The target is a DUF2498 family protein from the bacterium *Vibrio ostreicida*.

Target sequence: MNKKQIISKSDLILIANHLIQQHSDYLPDMRADSVSEQNGVVVFKGDCLLDKHGFPSTHTPKAFNIFKYLTLRLSKEFTLQP

Starting nanobody, numbered, like the target, sequentially along the chain shown: EVQLVESGGGTVQPGGSLRLSCEVSGTISSIYEMGWDRQAPGKQRELVATIRSDGTTNYADSVKGRFAISRDKDKNTVYLEMNNLKPEDTAVYYCDVAQIFRRTRRIEHSWGQGTQVTVSS

Structure prediction before any mutation:
């Protein structure tokens, strides 16, 4: 199975946020808000739950792990429309 | 925007060693994590190793004990020392970096173009 589905950015972000909400490490403010494609992967950006001073909080590692998981997981199935 | 340039790939016999390097350049803010992923022909991309800004490392079970990740903070360079290489380690190895942008409170990930590692008898 090597053929990826072509998808719009907006649709892929919806799928990503659905997966985020189902993830065991989900926290309420955790969202993906953009996606781009680079070097064979779809890369998500979003809130990393920094503390009030702008440093990583105790939640930041979970947010980071989820965003990386999304890239590795969704890059198997999807490529962005040109 | 950042550029990631991998080097150090090549062909080696089983049991051999290679050292991969990745230099990050361009617009660098606060690097939170650097790492290596790999993709073998016909396989899915998989995590190999990561190193966080606090020095914490993580490895895939399949490479634990054989691979070592390290970082030169002064050069924004990450290394992967690969020892006791096996044919199943054959893949394109990709460097990745995650940065934190404090003003926008966001994580941004970037991946390189990859370097080929081939382990063949």
């Amino acid at each position: 199975m090597n053929k990826k589905q072509i998808i719009s950015k907006s649709d892929l972000i919806l799928i990503a946020n659905h997966l985020i909400q189902q993830h065991s490490d989900y926290l309420p403010d955790m969202r993906a808000d953009s996606v781009s494609e680079q070097n064979g992967v779809v890369v998500f950006k979003g809130d990393c739950l920094l503390d009030k001073h702008g440093f990583p909080s105790t939640h930041t590692p979970k947010a980071f792990n989820i965003f990386k998981y999304l890239t590795l997981r969704l890059s198997k199935e999807f490529t962005l429309q040109p | 925007e950042v550029q990631l340039v991998e080097s150090g790939g090549g062909t080696v016999q089983p049991g051999g060693s290679l050292r991969l390097s990745c230099e990050v350049s361009g617009t660098i803010s606060s690097i939170y994590e650097m790492g290596w992923d790999r993709q073998a022909p016909g396989k899915q991309r998989e995590l190999v190793a990561t190193i966080r800004s606090d020095g914490t490392t993580n490895y895939a079970d399949s490479v634990k004990g054989r691979f070592a990740i390290s970082r030169d903070k002064d050069k924004n360079t990450v290394y992967l020392e690969m020892n006791n290489l096996k044919p199943e380690d054959t893949a394109v190895y990709y460097c990745d970096v995650a940065q934190i942008f404090r003003r926008t409170r966001r994580i941004e990930h970037s991946w390189g173009q990859g370097t080929q590692v081939t382990v063949s008898s």

Every structure and every outcome below was computed; no binding measurement stands behind any of them, so read them as predictions.

The first edit was R52K, in the second CDR loop (CDR2). In the starting nanobody, which served as the first template, Arg52 hydrogen-bonded to the target's Asn65. The edit was predicted to be harmless, neither helping nor hurting, and the template stayed as it was. Lys52 had no lasting contact with the target. It did keep the positive charge, which may be why so little changed.

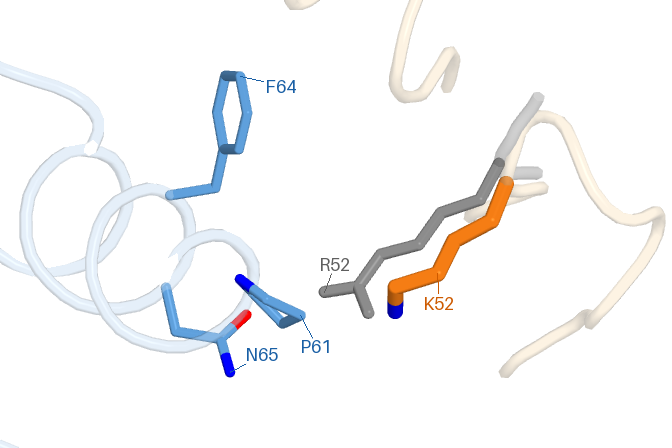
Close-up of R52K with the target's Pro61, Phe64 and Asn65; the old side chain is gray, the new one orange and the target residues blue. Each close-up shows one of several predicted models, with close polar atoms joined by dashes; the text follows the consensus of the predictions, so the two can differ.

The next design carried R102F, in the long third loop (CDR3). The Arg102 side chain hydrogen-bonded to the backbone of the target's His53 and Gly54 and lay against Gly54 and Phe55. Computed binding went neither up nor down, and the template was kept. Phe102 rested on the target's Leu50 and Pro56 instead. Nonpolar contacts probably made up for the lost hydrogen bonds.

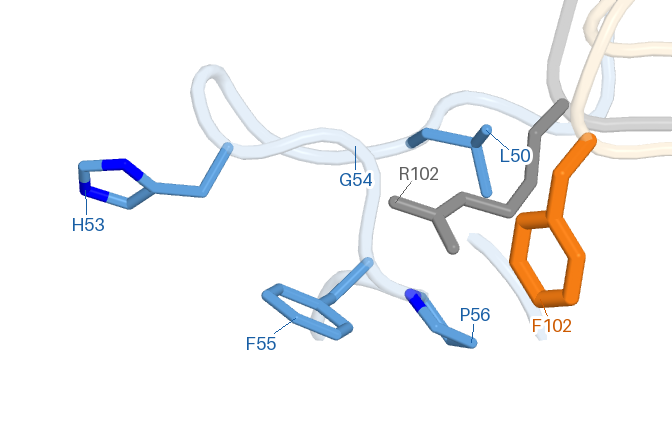
Close-up of R102F with the target's Leu50, His53, Gly54, Phe55 and Pro56.

I107R placed a long, charged side chain in the middle of CDR3. Ile107 paired backbone to backbone with the target's Gly46, while its side chain sat against Cys48 and Phe64. The design ranked level with the template, which was not replaced. Arg107 hydrogen-bonded to the backbone of the target's Phe44 and touched Cys48, Phe64 and Phe67, but the pairing with Gly46 was no longer seen. The gain and the loss may have cancelled.

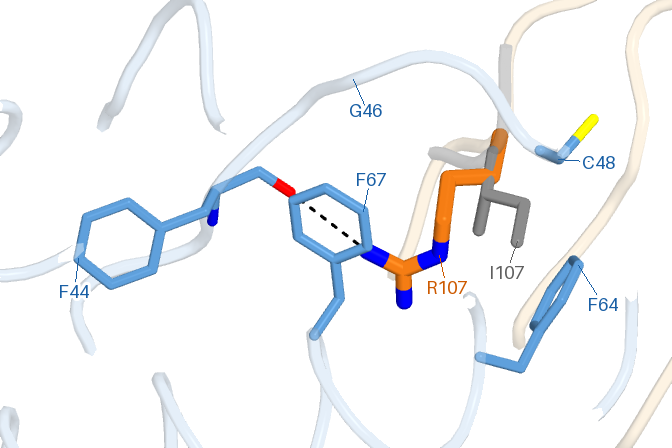
Close-up of I107R with the target's Phe44, Gly46, Cys48, Phe64 and Phe67.

S110N was an edit near the end of CDR3, where Ser110 only grazed the target's Gln38. It was predicted to leave binding essentially unchanged, so the template stood. Asn110 did form a hydrogen bond with Gln38. One added polar contact, it seems, was worth little here.

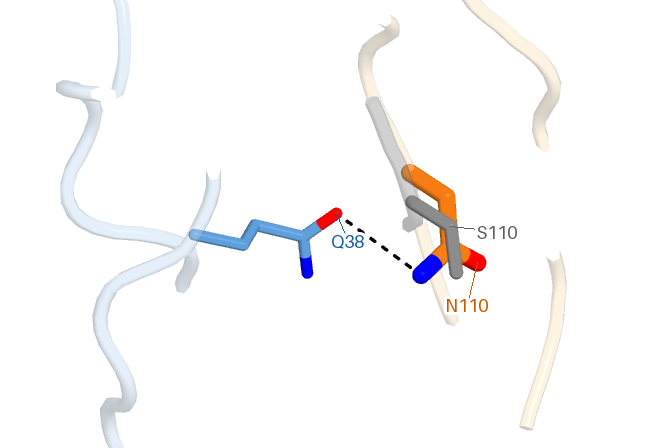
Close-up of S110N with the target's Gln38.

With R106T, the edit fell on a CDR3 arginine that had plenty to hold. Arg106 formed a salt bridge with the target's Asp33, hydrogen-bonded to Ser34, and lay against Lys45 and Gly46. The edit was predicted to improve binding, and T106 was carried forward in a new template. Thr106 itself did little more than brush the target's Leu50, while the backbone of the binder's His109 gained a hydrogen bond to Gln38. Since Arg106 had been pressed against a lysine, losing its positive charge may have relieved some repulsion.

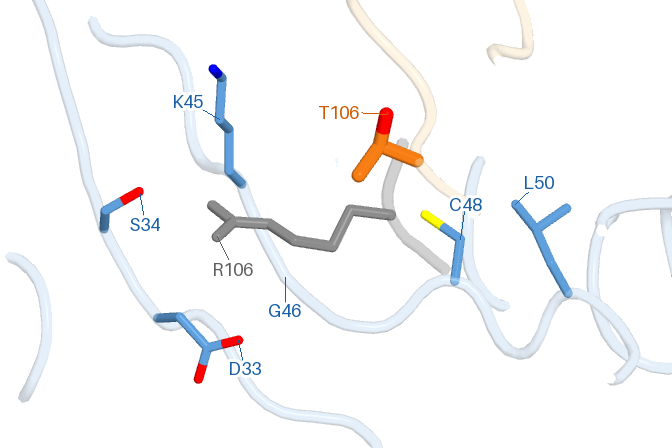
Close-up of R106T with the target's Asp33, Ser34, Lys45, Gly46, Cys48 and Leu50.

E108R reversed a charge in CDR3. Glu108 made a salt bridge with the target's Lys45. The edit was predicted to destabilize the complex severely, and it was dropped. The model could not place Arg108 with any confidence, so its contacts cannot be described. The likely reason is simple: a positive side chain now faced a positive lysine.

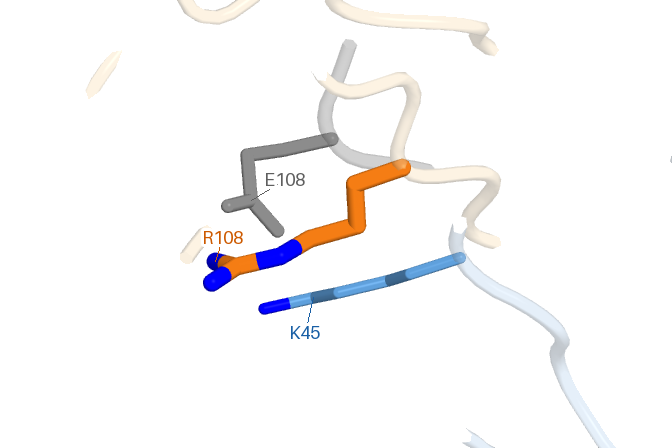
Close-up of E108R with the target's Lys45.

E108Q tested the same position more gently, removing the charge but keeping nearly the same size. The template's Glu108 was again bridged to the target's Lys45. This design ranked lower, and the template was retained. Gln108 held no lasting contact, and the backbone hydrogen bond from the binder's His109 to Gln38 disappeared too. The negative charge, more than the side chain's size, seems to be what mattered.

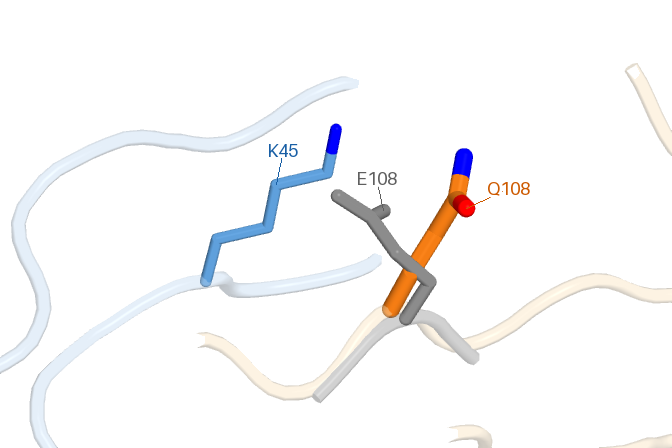
Close-up of E108Q with the target's Lys45.

Y32R moved to the first CDR loop (CDR1), where Tyr32 lay against the target's Pro56 and Phe64. It was predicted to be harmful and went no further. Arg32 still touched both residues, so those contacts alone do not explain the result. Nearby, the binder's Glu33 and His109 both lost their contact with Phe64. A charged side chain is probably a poorer partner than an aromatic one for this nonpolar patch.

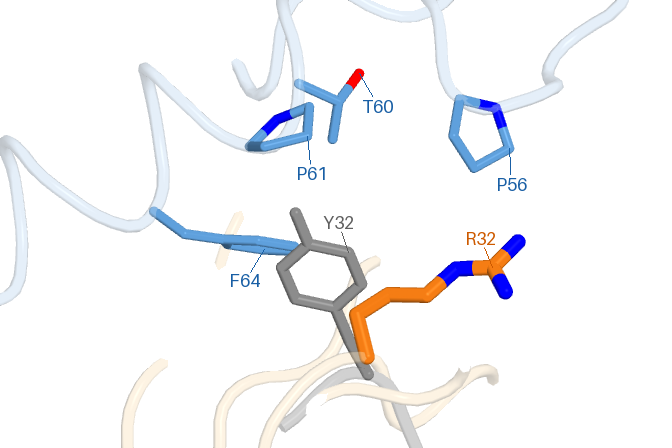
Close-up of Y32R with the target's Pro56, Thr60, Pro61 and Phe64.

Y32Q replaced the same tyrosine, and its contacts with the target's Pro56 and Phe64, with a smaller, uncharged polar residue. Computed binding went down, and Tyr32 stayed in the template. Gln32 reached Phe64 but not Pro56. Because this side chain carries no charge, charge cannot be the whole story at position 32; the loss of the aromatic ring is common to both edits.

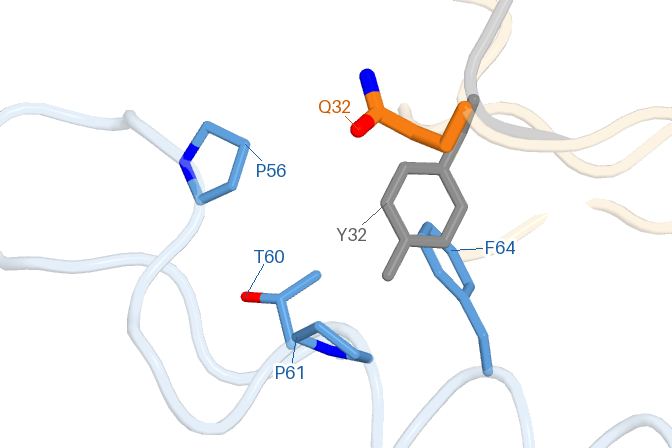
Close-up of Y32Q with the target's Pro56, Thr60, Pro61 and Phe64.

D96Y changed an acid at the start of CDR3, where Asp96 formed a salt bridge with the target's Lys68. The edit was predicted to impair binding, and the template did not change. Tyr96 hydrogen-bonded to Lys68, so the partner was kept but the opposite charge was lost. That is the likeliest cause, although Tyr32 also lost its contact with Pro56.

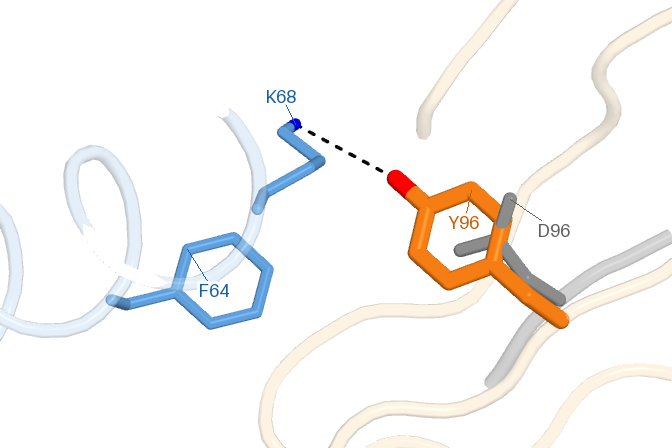
Close-up of D96Y with the target's Phe64 and Lys68.

H109T trimmed a CDR3 side chain. His109 rested on the target's Phe64 and Lys68, and its backbone hydrogen-bonded to Gln38. The design was predicted to bind about as well as the template, which remained in place. Thr109 kept the backbone hydrogen bond but not the side-chain contacts, so the histidine's own packing probably contributed little.

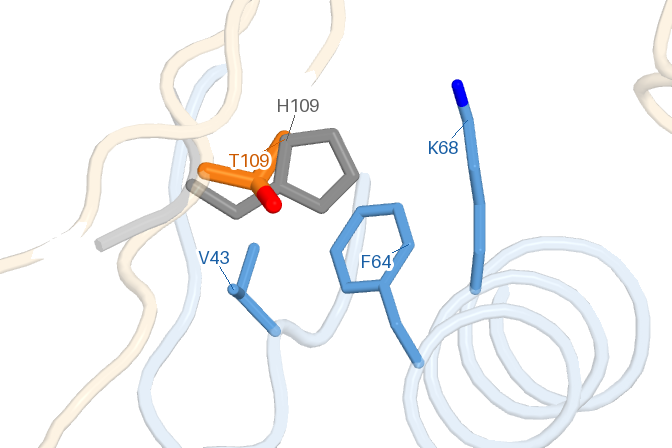
Close-up of H109T with the target's Val43, Phe64 and Lys68.

R102V returned to position 102. In the current template, Arg102 hydrogen-bonded to the backbone of the target's His53 and lay on Gly54 and Phe55. This edit, too, was predicted to be harmless, and Arg102 stayed. Val102 only skimmed those three residues, while the binder's Arg105 picked up contact with Gly54. The arginine's contacts here appear dispensable.

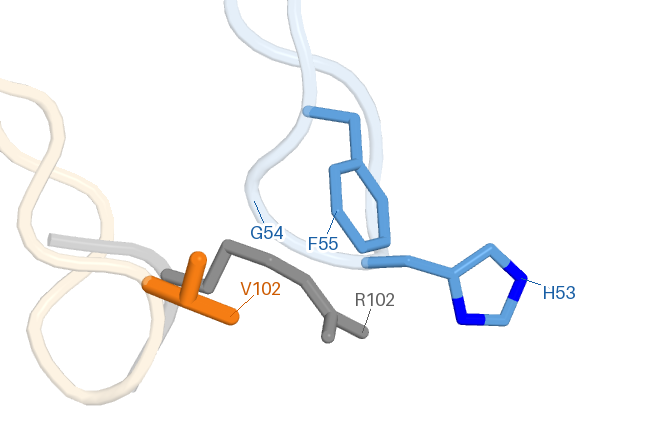
Close-up of R102V with the target's His53, Gly54 and Phe55.

A98G removed a single methyl group from CDR3, one that touched the target's Phe64. The edit was predicted to stabilize the complex, and G98 joined T106 in the template. Gly98 itself hardly met Phe64. Elsewhere, the binder's Tyr32 reached Pro61, Arg52 hydrogen-bonded to the backbone of Pro61, and Ile100 touched Cys48, though His109 lost its backbone hydrogen bond to Gln38. Glycine is smaller and more flexible, which may have let the binder settle into these contacts.

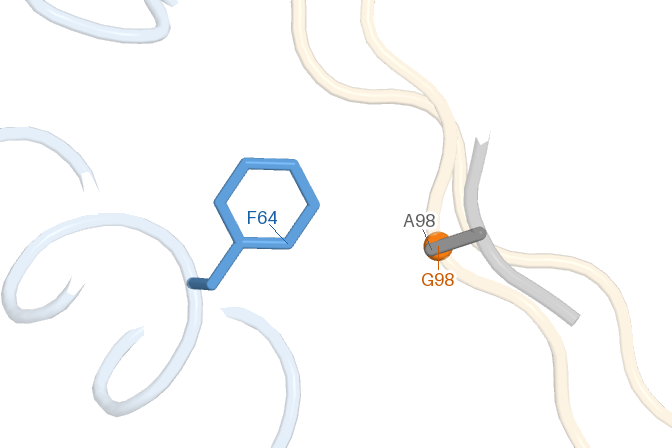
Close-up of A98G with the target's Phe64.

T106A shortened the side chain introduced earlier, which now rested on the target's Gly46. The design ranked no higher and no lower, so Thr106 was kept. Ala106 just grazed Gly46 and Cys48, while the binder's Arg105 gained a salt bridge with Asp47 and His109 reached Phe67. A small, uncharged residue seems to be enough at this position.

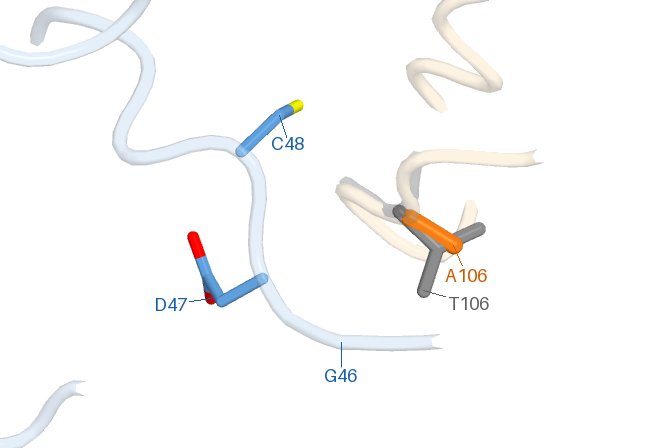
Close-up of T106A with the target's Gly46, Asp47 and Cys48.

R52I revisited CDR2. By now the template's Arg52 hydrogen-bonded to the target's Asn65 and to the backbone of Pro61, and also lay against Pro61. The edit was predicted to impair binding and was not adopted. Ile52 held no lasting contact. Unlike lysine, isoleucine offers neither a positive charge nor a hydrogen bond, which probably explains the cost.

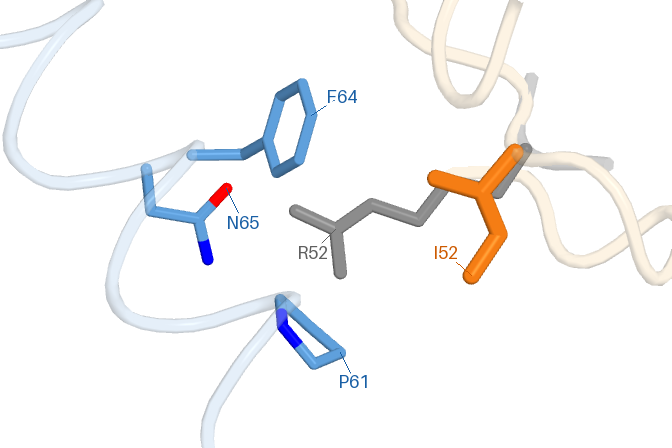
Close-up of R52I with the target's Pro61, Phe64 and Asn65.

H109F put a nonpolar ring in place of the histidine, which touched the target's Phe64 and Lys68. This design ranked higher, and F109 entered the template. Phe109 kept both contacts and added Phe67, although the binder's Glu33 no longer touched Phe64. A larger, more hydrophobic ring probably suits the paired phenylalanines better than histidine does.

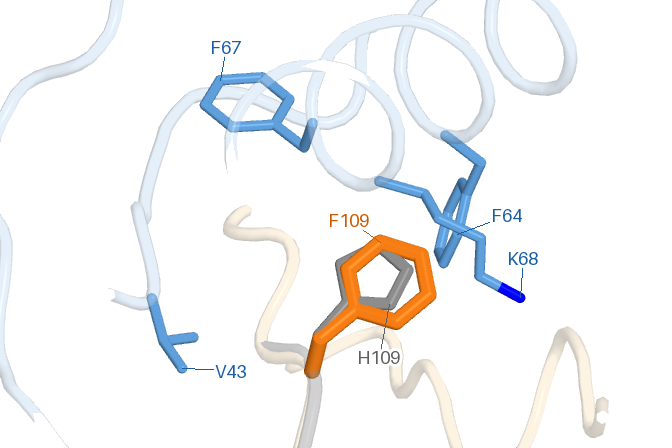
Close-up of H109F with the target's Val43, Phe64, Phe67 and Lys68.

T106L enlarged the side chain at position 106, where Thr106 sat on the target's Gly46. Computed binding held steady, and the template was left alone. Leu106 rested on Gly46 just as threonine had. The extra nonpolar bulk found no new partner, which fits the lack of any gain.

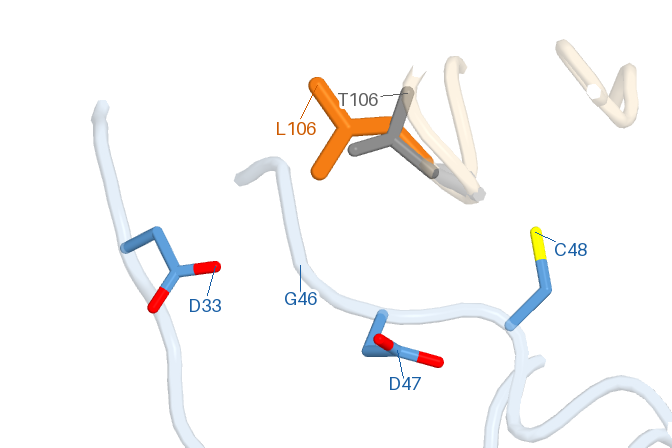
Close-up of T106L with the target's Asp33, Gly46, Asp47 and Cys48.

E33Y exchanged an acid in CDR1 for an aromatic residue. Glu33 formed a salt bridge with the target's Lys68. The edit was predicted to destabilize the complex by a wide margin, and Glu33 was retained. Tyr33 lay on Phe64 and Lys68, but contacts were lost elsewhere, including the binder's Arg52 to the backbone of Pro61 and Arg45 to Val41. Losing the negative charge opposite Lys68 is the likeliest reason, and the added ring did not make up for it.

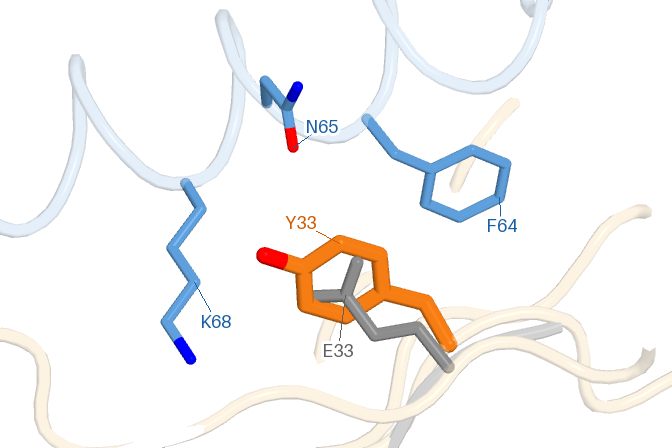
Close-up of E33Y with the target's Phe64, Asn65 and Lys68.

I107Q tried an uncharged polar side chain at position 107. Ile107 paired through its backbone with the target's Gly46 and touched Cys48, Ala63, Phe64 and Phe67. The edit was predicted to be helpful, and Q107 was taken into the template. Gln107 hydrogen-bonded to the backbone of Phe44, kept the pairing with Gly46, and lost only the contact with Ala63. Arg107 had reached Phe44 without that pairing, which may be why glutamine fared better.

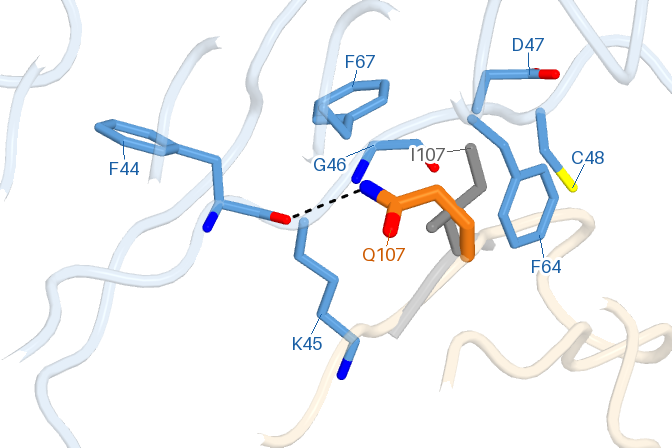
Close-up of I107Q with the target's Phe44, Lys45, Gly46, Asp47, Cys48, Phe64 and Phe67.

That template was the best design overall. It combined A98G/R106T/I107Q/H109F and was predicted to bind far better than the starting nanobody.

Final design: EVQLVESGGGTVQPGGSLRLSCEVSGTISSIYEMGWDRQAPGKQRELVATIRSDGTTNYADSVKGRFAISRDKDKNTVYLEMNNLKPEDTAVYYCDVGQIFRRTRTQEFSWGQGTQVTVSS

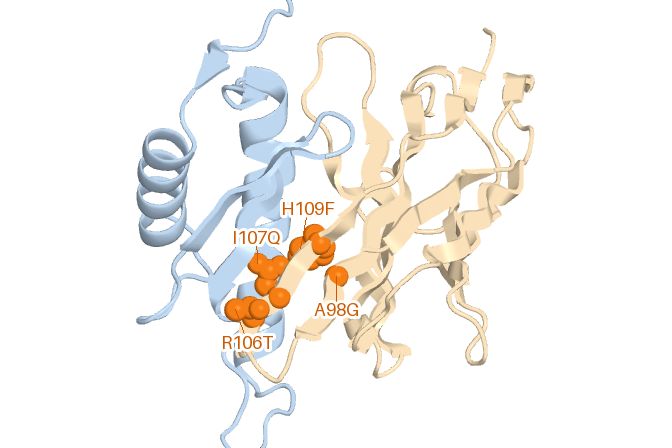
The whole final complex, with the target pale blue, the binder pale orange, and the side chains that differ from the start shown as orange spheres.

What does this target want from a binder? Above all, the predictions favor acids opposite its lysines. Glu108 faced Lys45, while Glu33 and Asp96 faced Lys68; each edit that removed one of these charges was predicted to be harmful, and reversing the charge at 108 was among the costliest changes.

Next come rings for the nonpolar surface around Pro56, Phe64 and Phe67. Position 32 favored tyrosine over arginine or glutamine, and position 109 favored phenylalanine, with histidine and threonine about equal behind it. A ring was no substitute for an acid at 33 or 96.

The middle of CDR3 favored a fit without extra charge. At 106, threonine was predicted to be better than arginine, with alanine and leucine no different from threonine. At 107, glutamine improved on isoleucine, while arginine, tried in an earlier template, did not. At 98, glycine was favored over alanine, though the reason is less certain.

Position 52 should keep a side chain that is positive and can hydrogen-bond: lysine was tolerated, isoleucine was not. Positions 102 and 110 accepted the edits tried without a clear change, so they offer freedom rather than leverage. Other contacts, such as those of Trp111 and Arg105, were never tested by editing, and their importance remains open.